The target was a pyridoxamine 5'-phosphate oxidase family protein from Dehalococcoidia.

Target sequence: MTQAEELLEEVLNTQYFAVLSTLAEGLPYSNLVSFAVTEDLRSLVFVTNRNTRKYRNIQENGSISLLIDNRTNQPSDVSRAIAITAIGTSCEEIANKDRLQDIFLSRHPHLKQFVNAADNAIMLVTVHEYIIAGFDKTQRIVIT

Starting minibinder sequence: HEIELTEEEQYLLRSFQIFLADYDEANEGDDSGSRSEAARARVASDFRSYYRDLNPDDDDSSAVEERMDRLLRLIL

All structures and outcomes here were computed rather than measured, so each effect on binding is a prediction.

The first mutant changed aspartate 22 to asparagine in the binder's first helix and arginine 35 to threonine in its second. Asp22 had formed a salt bridge with target Lys54, hydrogen-bonded to the Asn49 backbone and touched Thr52, while Arg35 had no lasting contact. Against the starting parent, the pair likely lost on binding by a wide margin. The mutant could not be placed reliably on the target. Removing the charge opposite Lys54 was a plausible cause, though the changes were not separated.

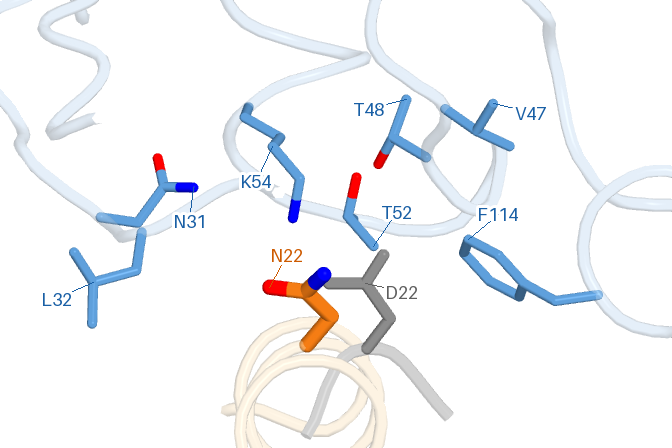
Aspartate 22 to asparagine near target Thr48, Thr52 and Lys54, with the old side chain gray, the new one orange and target residues blue. Here and below, any dashes link polar atoms that lie close in one sampled model; only those that persist from model to model count as bonds in the text.

The next mutant changed aspartate 46 to asparagine in the second helix and arginine 73 to aspartate in the third. Only Asp46 had steadily touched the target, lying against Gln113 and hydrogen-bonding to it. The pair made for an essentially unchanged binder in the prediction. Asn46 kept these contacts, suggesting that they needed no charge, although binder Arg42 left Gln113. The parent stayed.

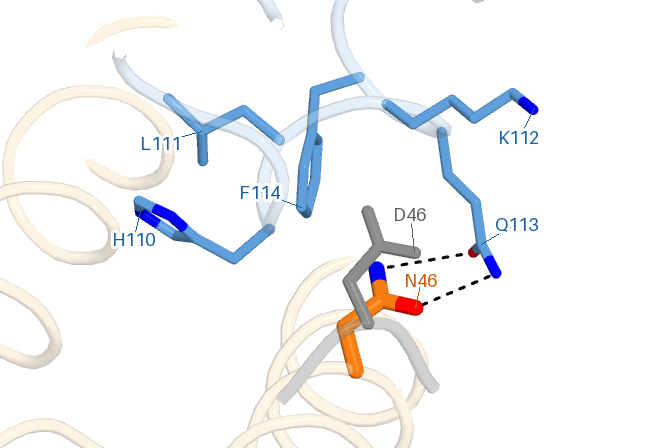
Aspartate 46 to asparagine, with target residues His110 through Phe114.

Serine 45 to glutamate altered a second-helix position with no persistent target contact. The change was expected to strengthen the complex, and this mutant became the parent. Glu45 found no steady partner either, although binder Phe19 gained contact with target Val47. The contacts offered no direct explanation for the gain.

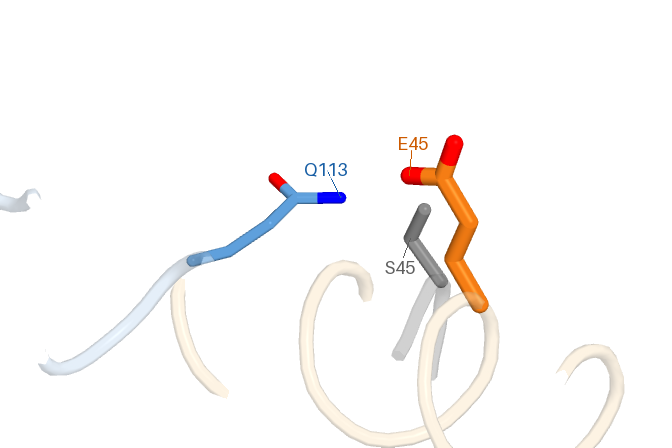
Serine 45 to glutamate, with target Gln113.

Glutamate 25 to aspartate, in the first helix, was then paired with aspartate 46 to tyrosine. Glu25 had touched target Thr52 and bonded to the Arg53 backbone, while Asp46 held Gln113. The binder bearing both was predicted to engage the target far less tightly than the parent. Tyr46 lay against target Gln113, Phe114 and Ala117 and bonded to Asn120, but the binder shifted. Asp25 had no steady contact, and binder Ser15 lost its contact with target Phe17 and its hydrogen bond to His110. The displacement may have cost more than the new contacts returned.

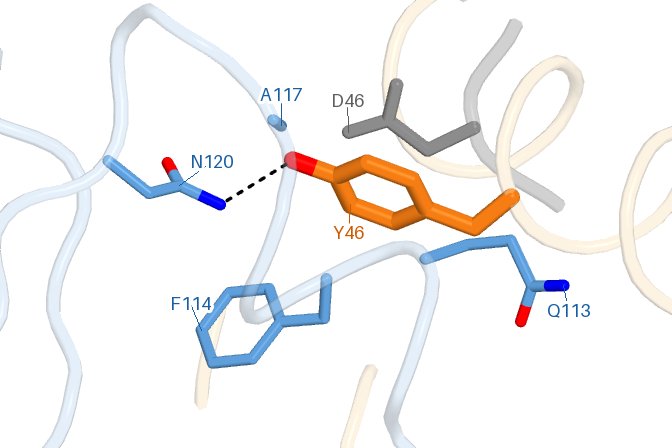
Aspartate 46 to tyrosine near target Gln113, Phe114, Ala117 and Asn120, with the old binder laid onto the new pose.

Another mutant combined glutamate 25 to aspartate with glutamate 2 to asparagine. Glu2 sat in a loop without a target partner, and Glu25 met target Thr52 and the Arg53 backbone. Against the parent, this combination likely lost on binding. Asp25 kept those contacts and added a salt bridge to Arg53, and binder Tyr23 bonded to target Asn120, but the backbone of binder Ala26 lost its hydrogen bond to target Asn51. These mixed effects did not clearly explain the loss.

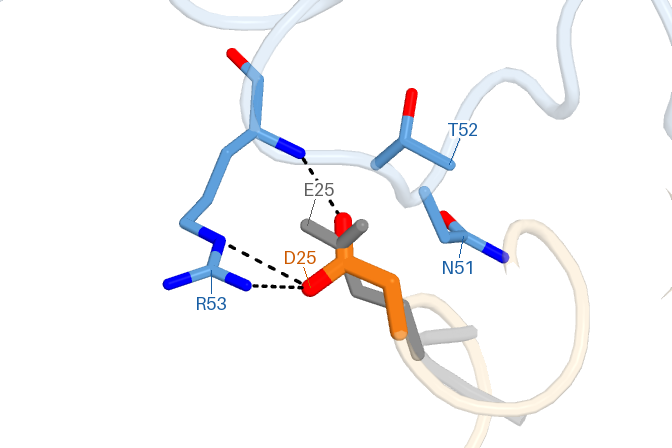
Glutamate 25 to aspartate beside target Asn51, Thr52 and Arg53.

Phenylalanine 19 to methionine came together with aspartate 46 to tyrosine. From the first helix, Phe19 had nestled among the target's hydrophobic Val47, Phe104, Leu111 and Phe114, while Asp46 bonded to Gln113. The pair made for a better predicted binder and was carried forward with Glu45 as the new parent. Met19 touched only Phe114, and Tyr46 rested on Gln113 and Phe114. Binder Ile18 gained target Val33 and binder Asp22 bonded to target Thr48, although binder Phe16 and Ala26 gave up some contacts. Flexible methionine may have let the helix settle while tyrosine covered Phe114, but neither change could be credited alone.

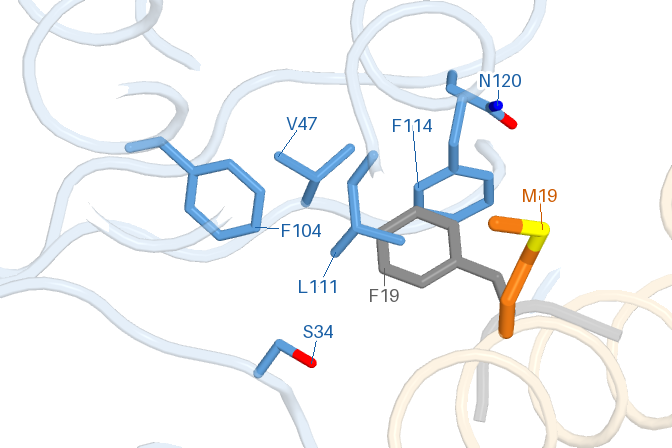
Phenylalanine 19 to methionine among target Val47, Phe104, Leu111 and Phe114.

On this parent, glutamate 25 to aspartate was tried with leucine 54 to alanine. Glu25 now touched target Tyr29, Thr52 and Arg53, bonded to Tyr29 and the Arg53 and Lys54 backbones, and formed a salt bridge with Lys54. Binder Leu54, in the second helix, had no steady contact. The changes were expected to leave the complex about as strong, and were not kept. Asp25 retained only the Thr52 and Arg53 contacts, including the backbone bond, which apparently sufficed.

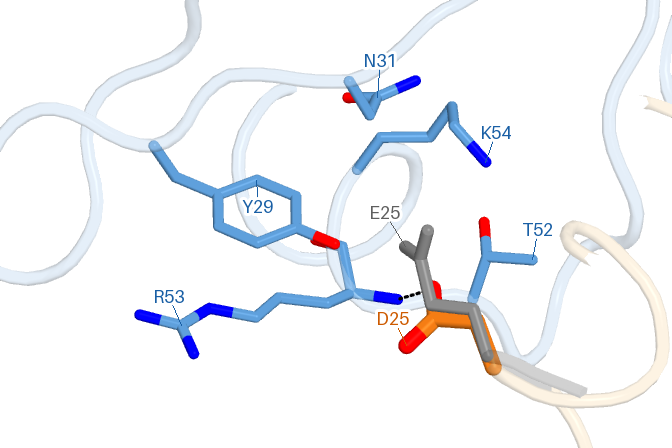
Glutamate 25 to aspartate with target Tyr29, Thr52, Arg53 and Lys54.

Arginine 42 to isoleucine replaced a second-helix residue that had formed a salt bridge with target Asp119. The binder bearing it was modelled as engaging the target about as tightly as the parent, which stayed. Ile42 made no lasting contact, so the bridge probably contributed little, as is common for charge pairs exposed to water.

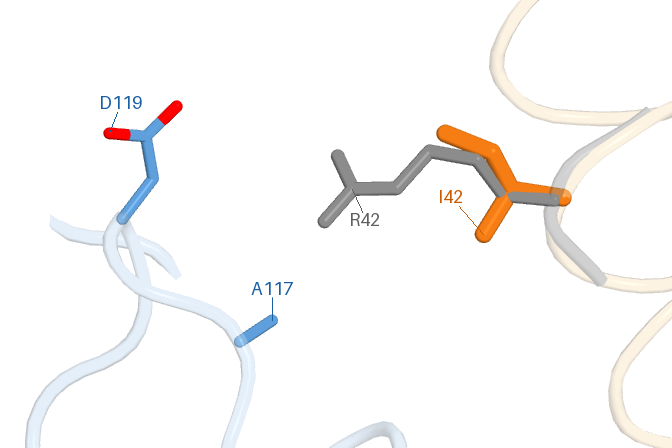
Arginine 42 to isoleucine near target Ala117 and Asp119.

Aspartate 22 to serine was made alone. Asp22 had touched target Thr48 and Phe114, bonded to Thr48 and the Asn49 backbone, and paired with Lys54. Against the parent, the change likely lost heavily on binding. Ser22 only grazed target Thr48, Asn49, Thr52 and Lys54. The site appeared to need a carboxylate's charge and hydrogen bonding, consistent with the earlier mutant carrying asparagine there.

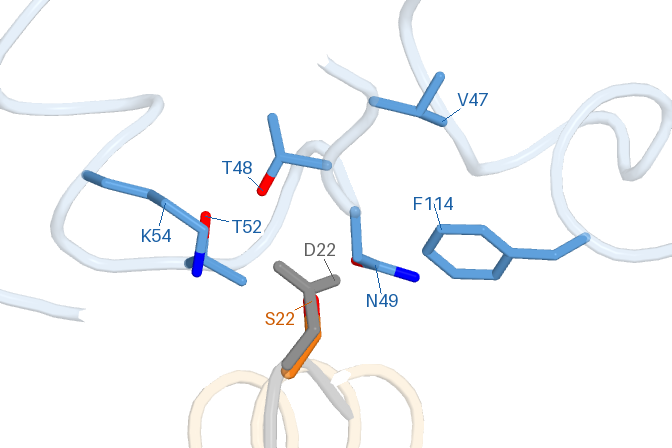
Aspartate 22 to serine among target Thr48, Asn49, Thr52 and Lys54.

Serine 15 to alanine removed a first-helix hydroxyl. Ser15 had sat against target Phe17 and His110, hydrogen-bonding to the histidine. The change made for a worse predicted binder. Ala15 touched both rings but could not form the bond, and binder Asp22 lost contact with target Phe114. The missing hydrogen bond was the simplest explanation.

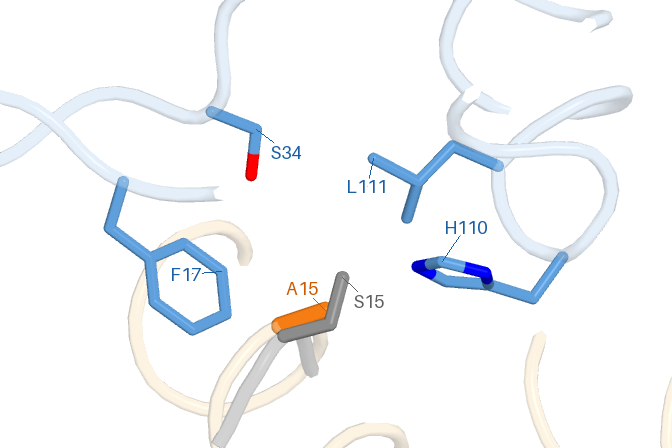
Serine 15 to alanine near target Phe17, Ser34, His110 and Leu111.

Glutamate 25 to aspartate was next combined with tyrosine 50 to alanine. Glu25 had engaged target Tyr29 and Thr52 through Lys54, while Tyr50 leaned on His110 from the second helix. The pair was expected to weaken the complex. Asp25 kept Thr52 and the Arg53 backbone bond and formed a salt bridge with Arg53. Ala50 still touched His110, but binder Phe16 moved from target His110 to Leu111, and binder Asp22 lost packing against target Thr48 and Phe114. Since this parent had tolerated Asp25, suspicion fell on the missing tyrosine ring.

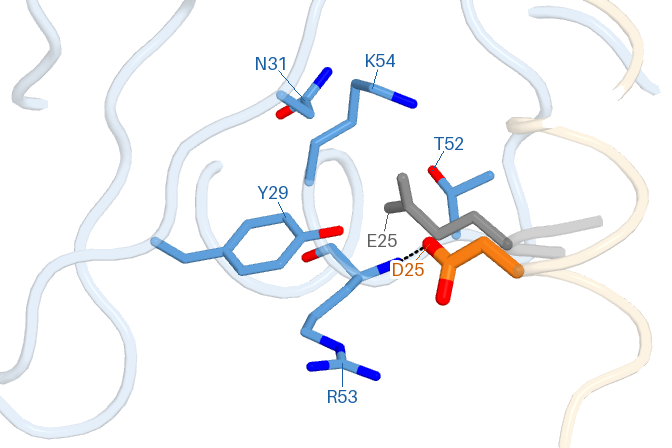
Glutamate 25 to aspartate near target Tyr29, Asn31, Thr52, Arg53 and Lys54.

Glutamine 17 to arginine, in the first helix, and leucine 54 to alanine both altered residues without steady target partners. The binder bearing them was predicted to hold the target about as tightly as the parent, which was retained. Binder Tyr11 gained a hydrogen bond to target His110, but neither new side chain joined the interface, probably explaining the tie.

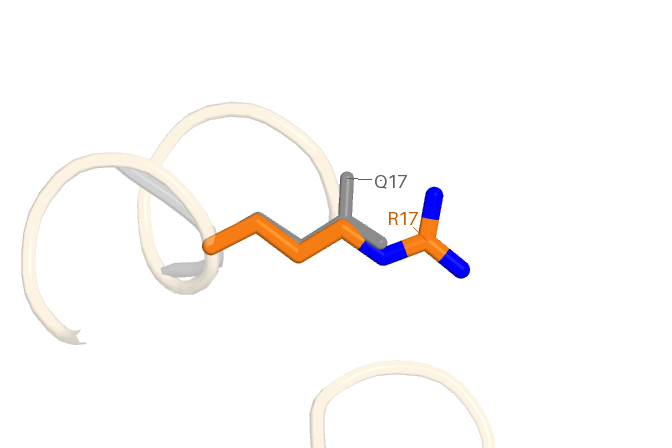
Glutamine 17 to arginine, with no target residue close enough to draw.

Tyrosine 23 to glutamine replaced a first-helix ring that had rested on target Phe114 and bonded to Asn120. Against the parent, it likely lost on binding. Gln23 kept both partners and added a bond to target Asn49, yet binder Asp22, Glu25 and Arg42 each lost some contact. The aromatic ring probably supported the fit around Phe114 in a way that extra hydrogen bonding could not replace.

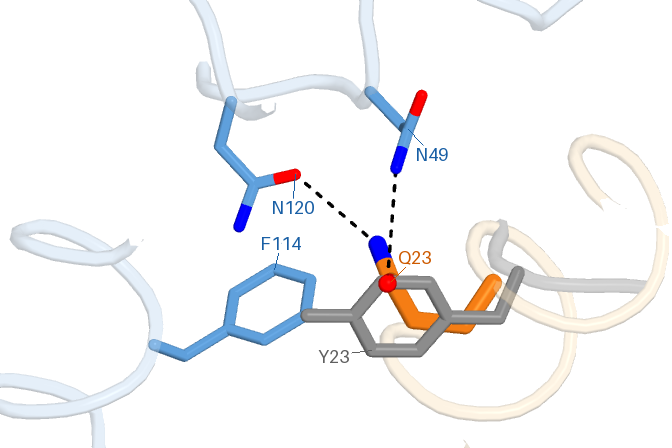
Tyrosine 23 to glutamine with target Asn49, Phe114 and Asn120.

Glutamate 25 to tyrosine and alanine 26 to serine changed neighbors in the first helix. Glu25 had engaged target Tyr29 and Thr52 through Lys54, and Ala26 fitted against Asn49, Asn51 and Thr52. Together they made for a far worse predicted binder. Tyr25 merely brushed Tyr29, while Ser26 touched Thr52 and bonded to the Asn51 backbone. Binder Asp22 lost its bonds to target Thr48 and Asn49, suggesting that added bulk at either position had disturbed that anchor.

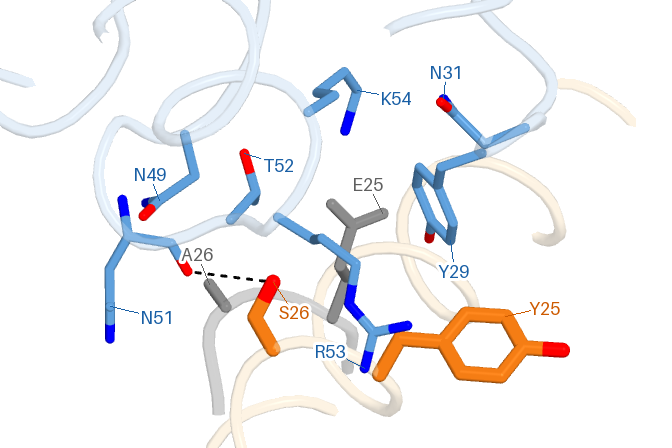
Glutamate 25 to tyrosine and alanine 26 to serine near target Tyr29, Asn49 and Asn51 through Lys54.

Glutamate 28 to valine altered the loop after the first helix, where Glu28 had formed a salt bridge with target Arg53. The change was expected to weaken the complex. Val28 found no steady partner, and new contact between binder Tyr23 and target Asn49 apparently did not offset the lost charge pair.

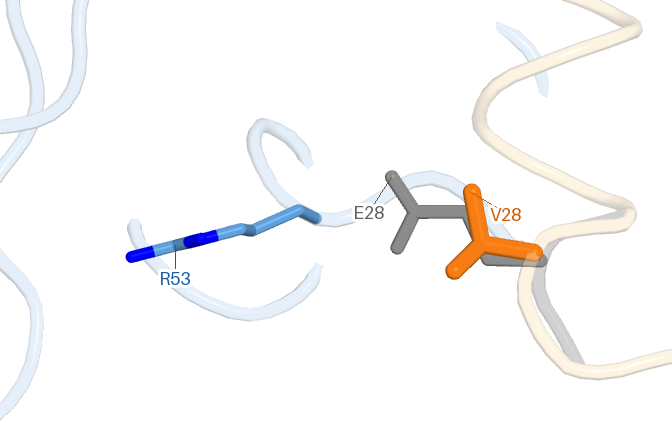
Glutamate 28 to valine beside target Arg53.

Glutamate 25 to aspartate was also made alone, shortening the side chain that reached target Tyr29 and Thr52 through Lys54. This binder was predicted to engage the target about as tightly as the parent, and was not adopted. Asp25 touched Thr52 and Arg53 and kept the Arg53 backbone bond. Its other contacts thus seemed dispensable on this parent, which pointed more firmly to tyrosine 50 to alanine as the cause of that paired mutant's loss.

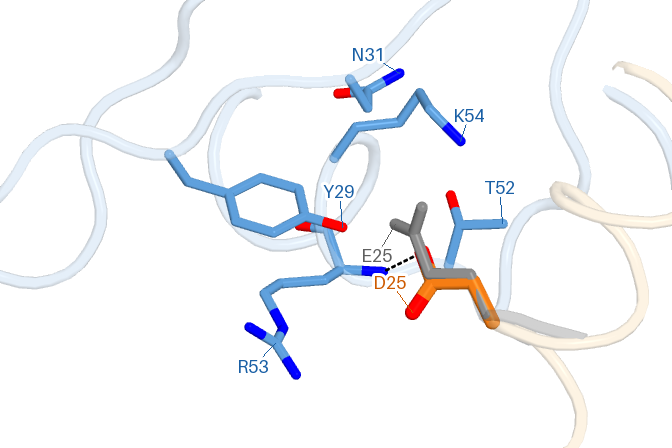
Glutamate 25 to aspartate among target Tyr29, Thr52, Arg53 and Lys54.

Aspartate 53 to glutamate lengthened a second-helix residue with no persistent target contact. Against the parent, it likely tied on binding, and the parent stayed. Glu53 kept the charge and likewise lacked a partner, which probably accounted for the result.

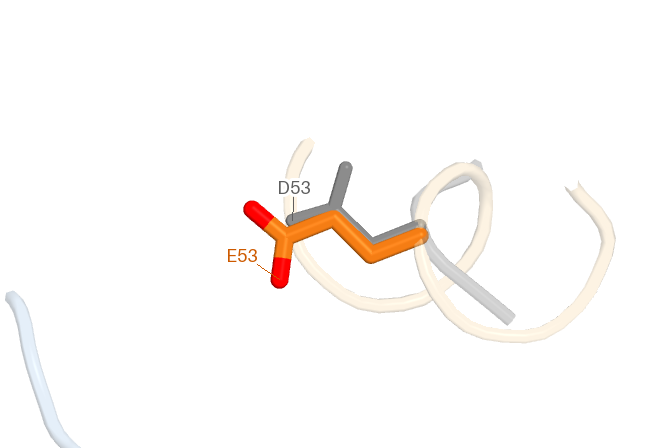
Aspartate 53 to glutamate, with no target residue close enough to draw.

The best design carried phenylalanine 19 to methionine, serine 45 to glutamate and aspartate 46 to tyrosine. It was predicted to bind far better than the start, with a confidently modelled interface.

Final sequence: HEIELTEEEQYLLRSFQIMLADYDEANEGDDSGSRSEAARARVAEYFRSYYRDLNPDDDDSSAVEERMDRLLRLIL

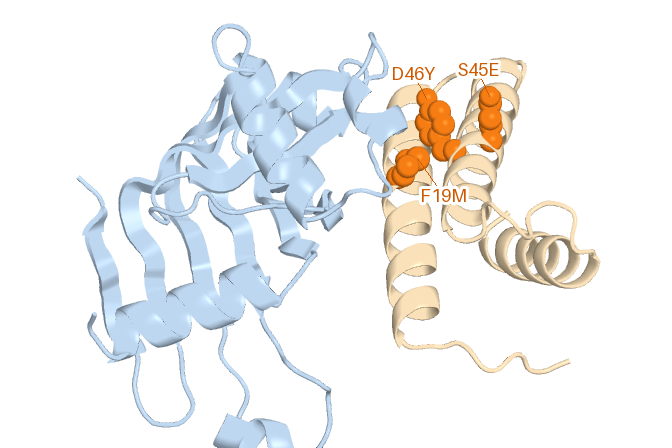
The whole final complex, with the target pale blue, the binder pale orange and side chains that differ from the start as orange spheres.

The predictions favored an interface carried mainly by the binder's first helix. Its clearest requirement was aspartate at position 22, facing target Thr48, Asn49 and Lys54. They also favored a small hydroxyl at 15 for target His110, tyrosine at 23 for target Phe114 and Asn120, and an acid at 28 for target Arg53. Glutamate at 25 with alanine at 26 was the safest pairing, since aspartate at 25 tied only on the parent carrying Met19 and Tyr46. Those two were favored together around target Phe114, as was, by inference, a ring at 50 against target His110. Glu45 helped for no evident reason. Binder Tyr11, Leu12, Arg14, Phe16 and Ile18 covered the surface around target Phe17 and His110 but were never varied.

Binder positions 17, 42, 53, 54 and 73 tolerated the changes tried. The predictions argued against neutralizing position 22 or 28, dropping the hydroxyl at 15, removing the rings at 23 and probably 50, and enlarging 25 and 26 together. New contacts were generally a poor trade when they came with a looser fit along the first helix.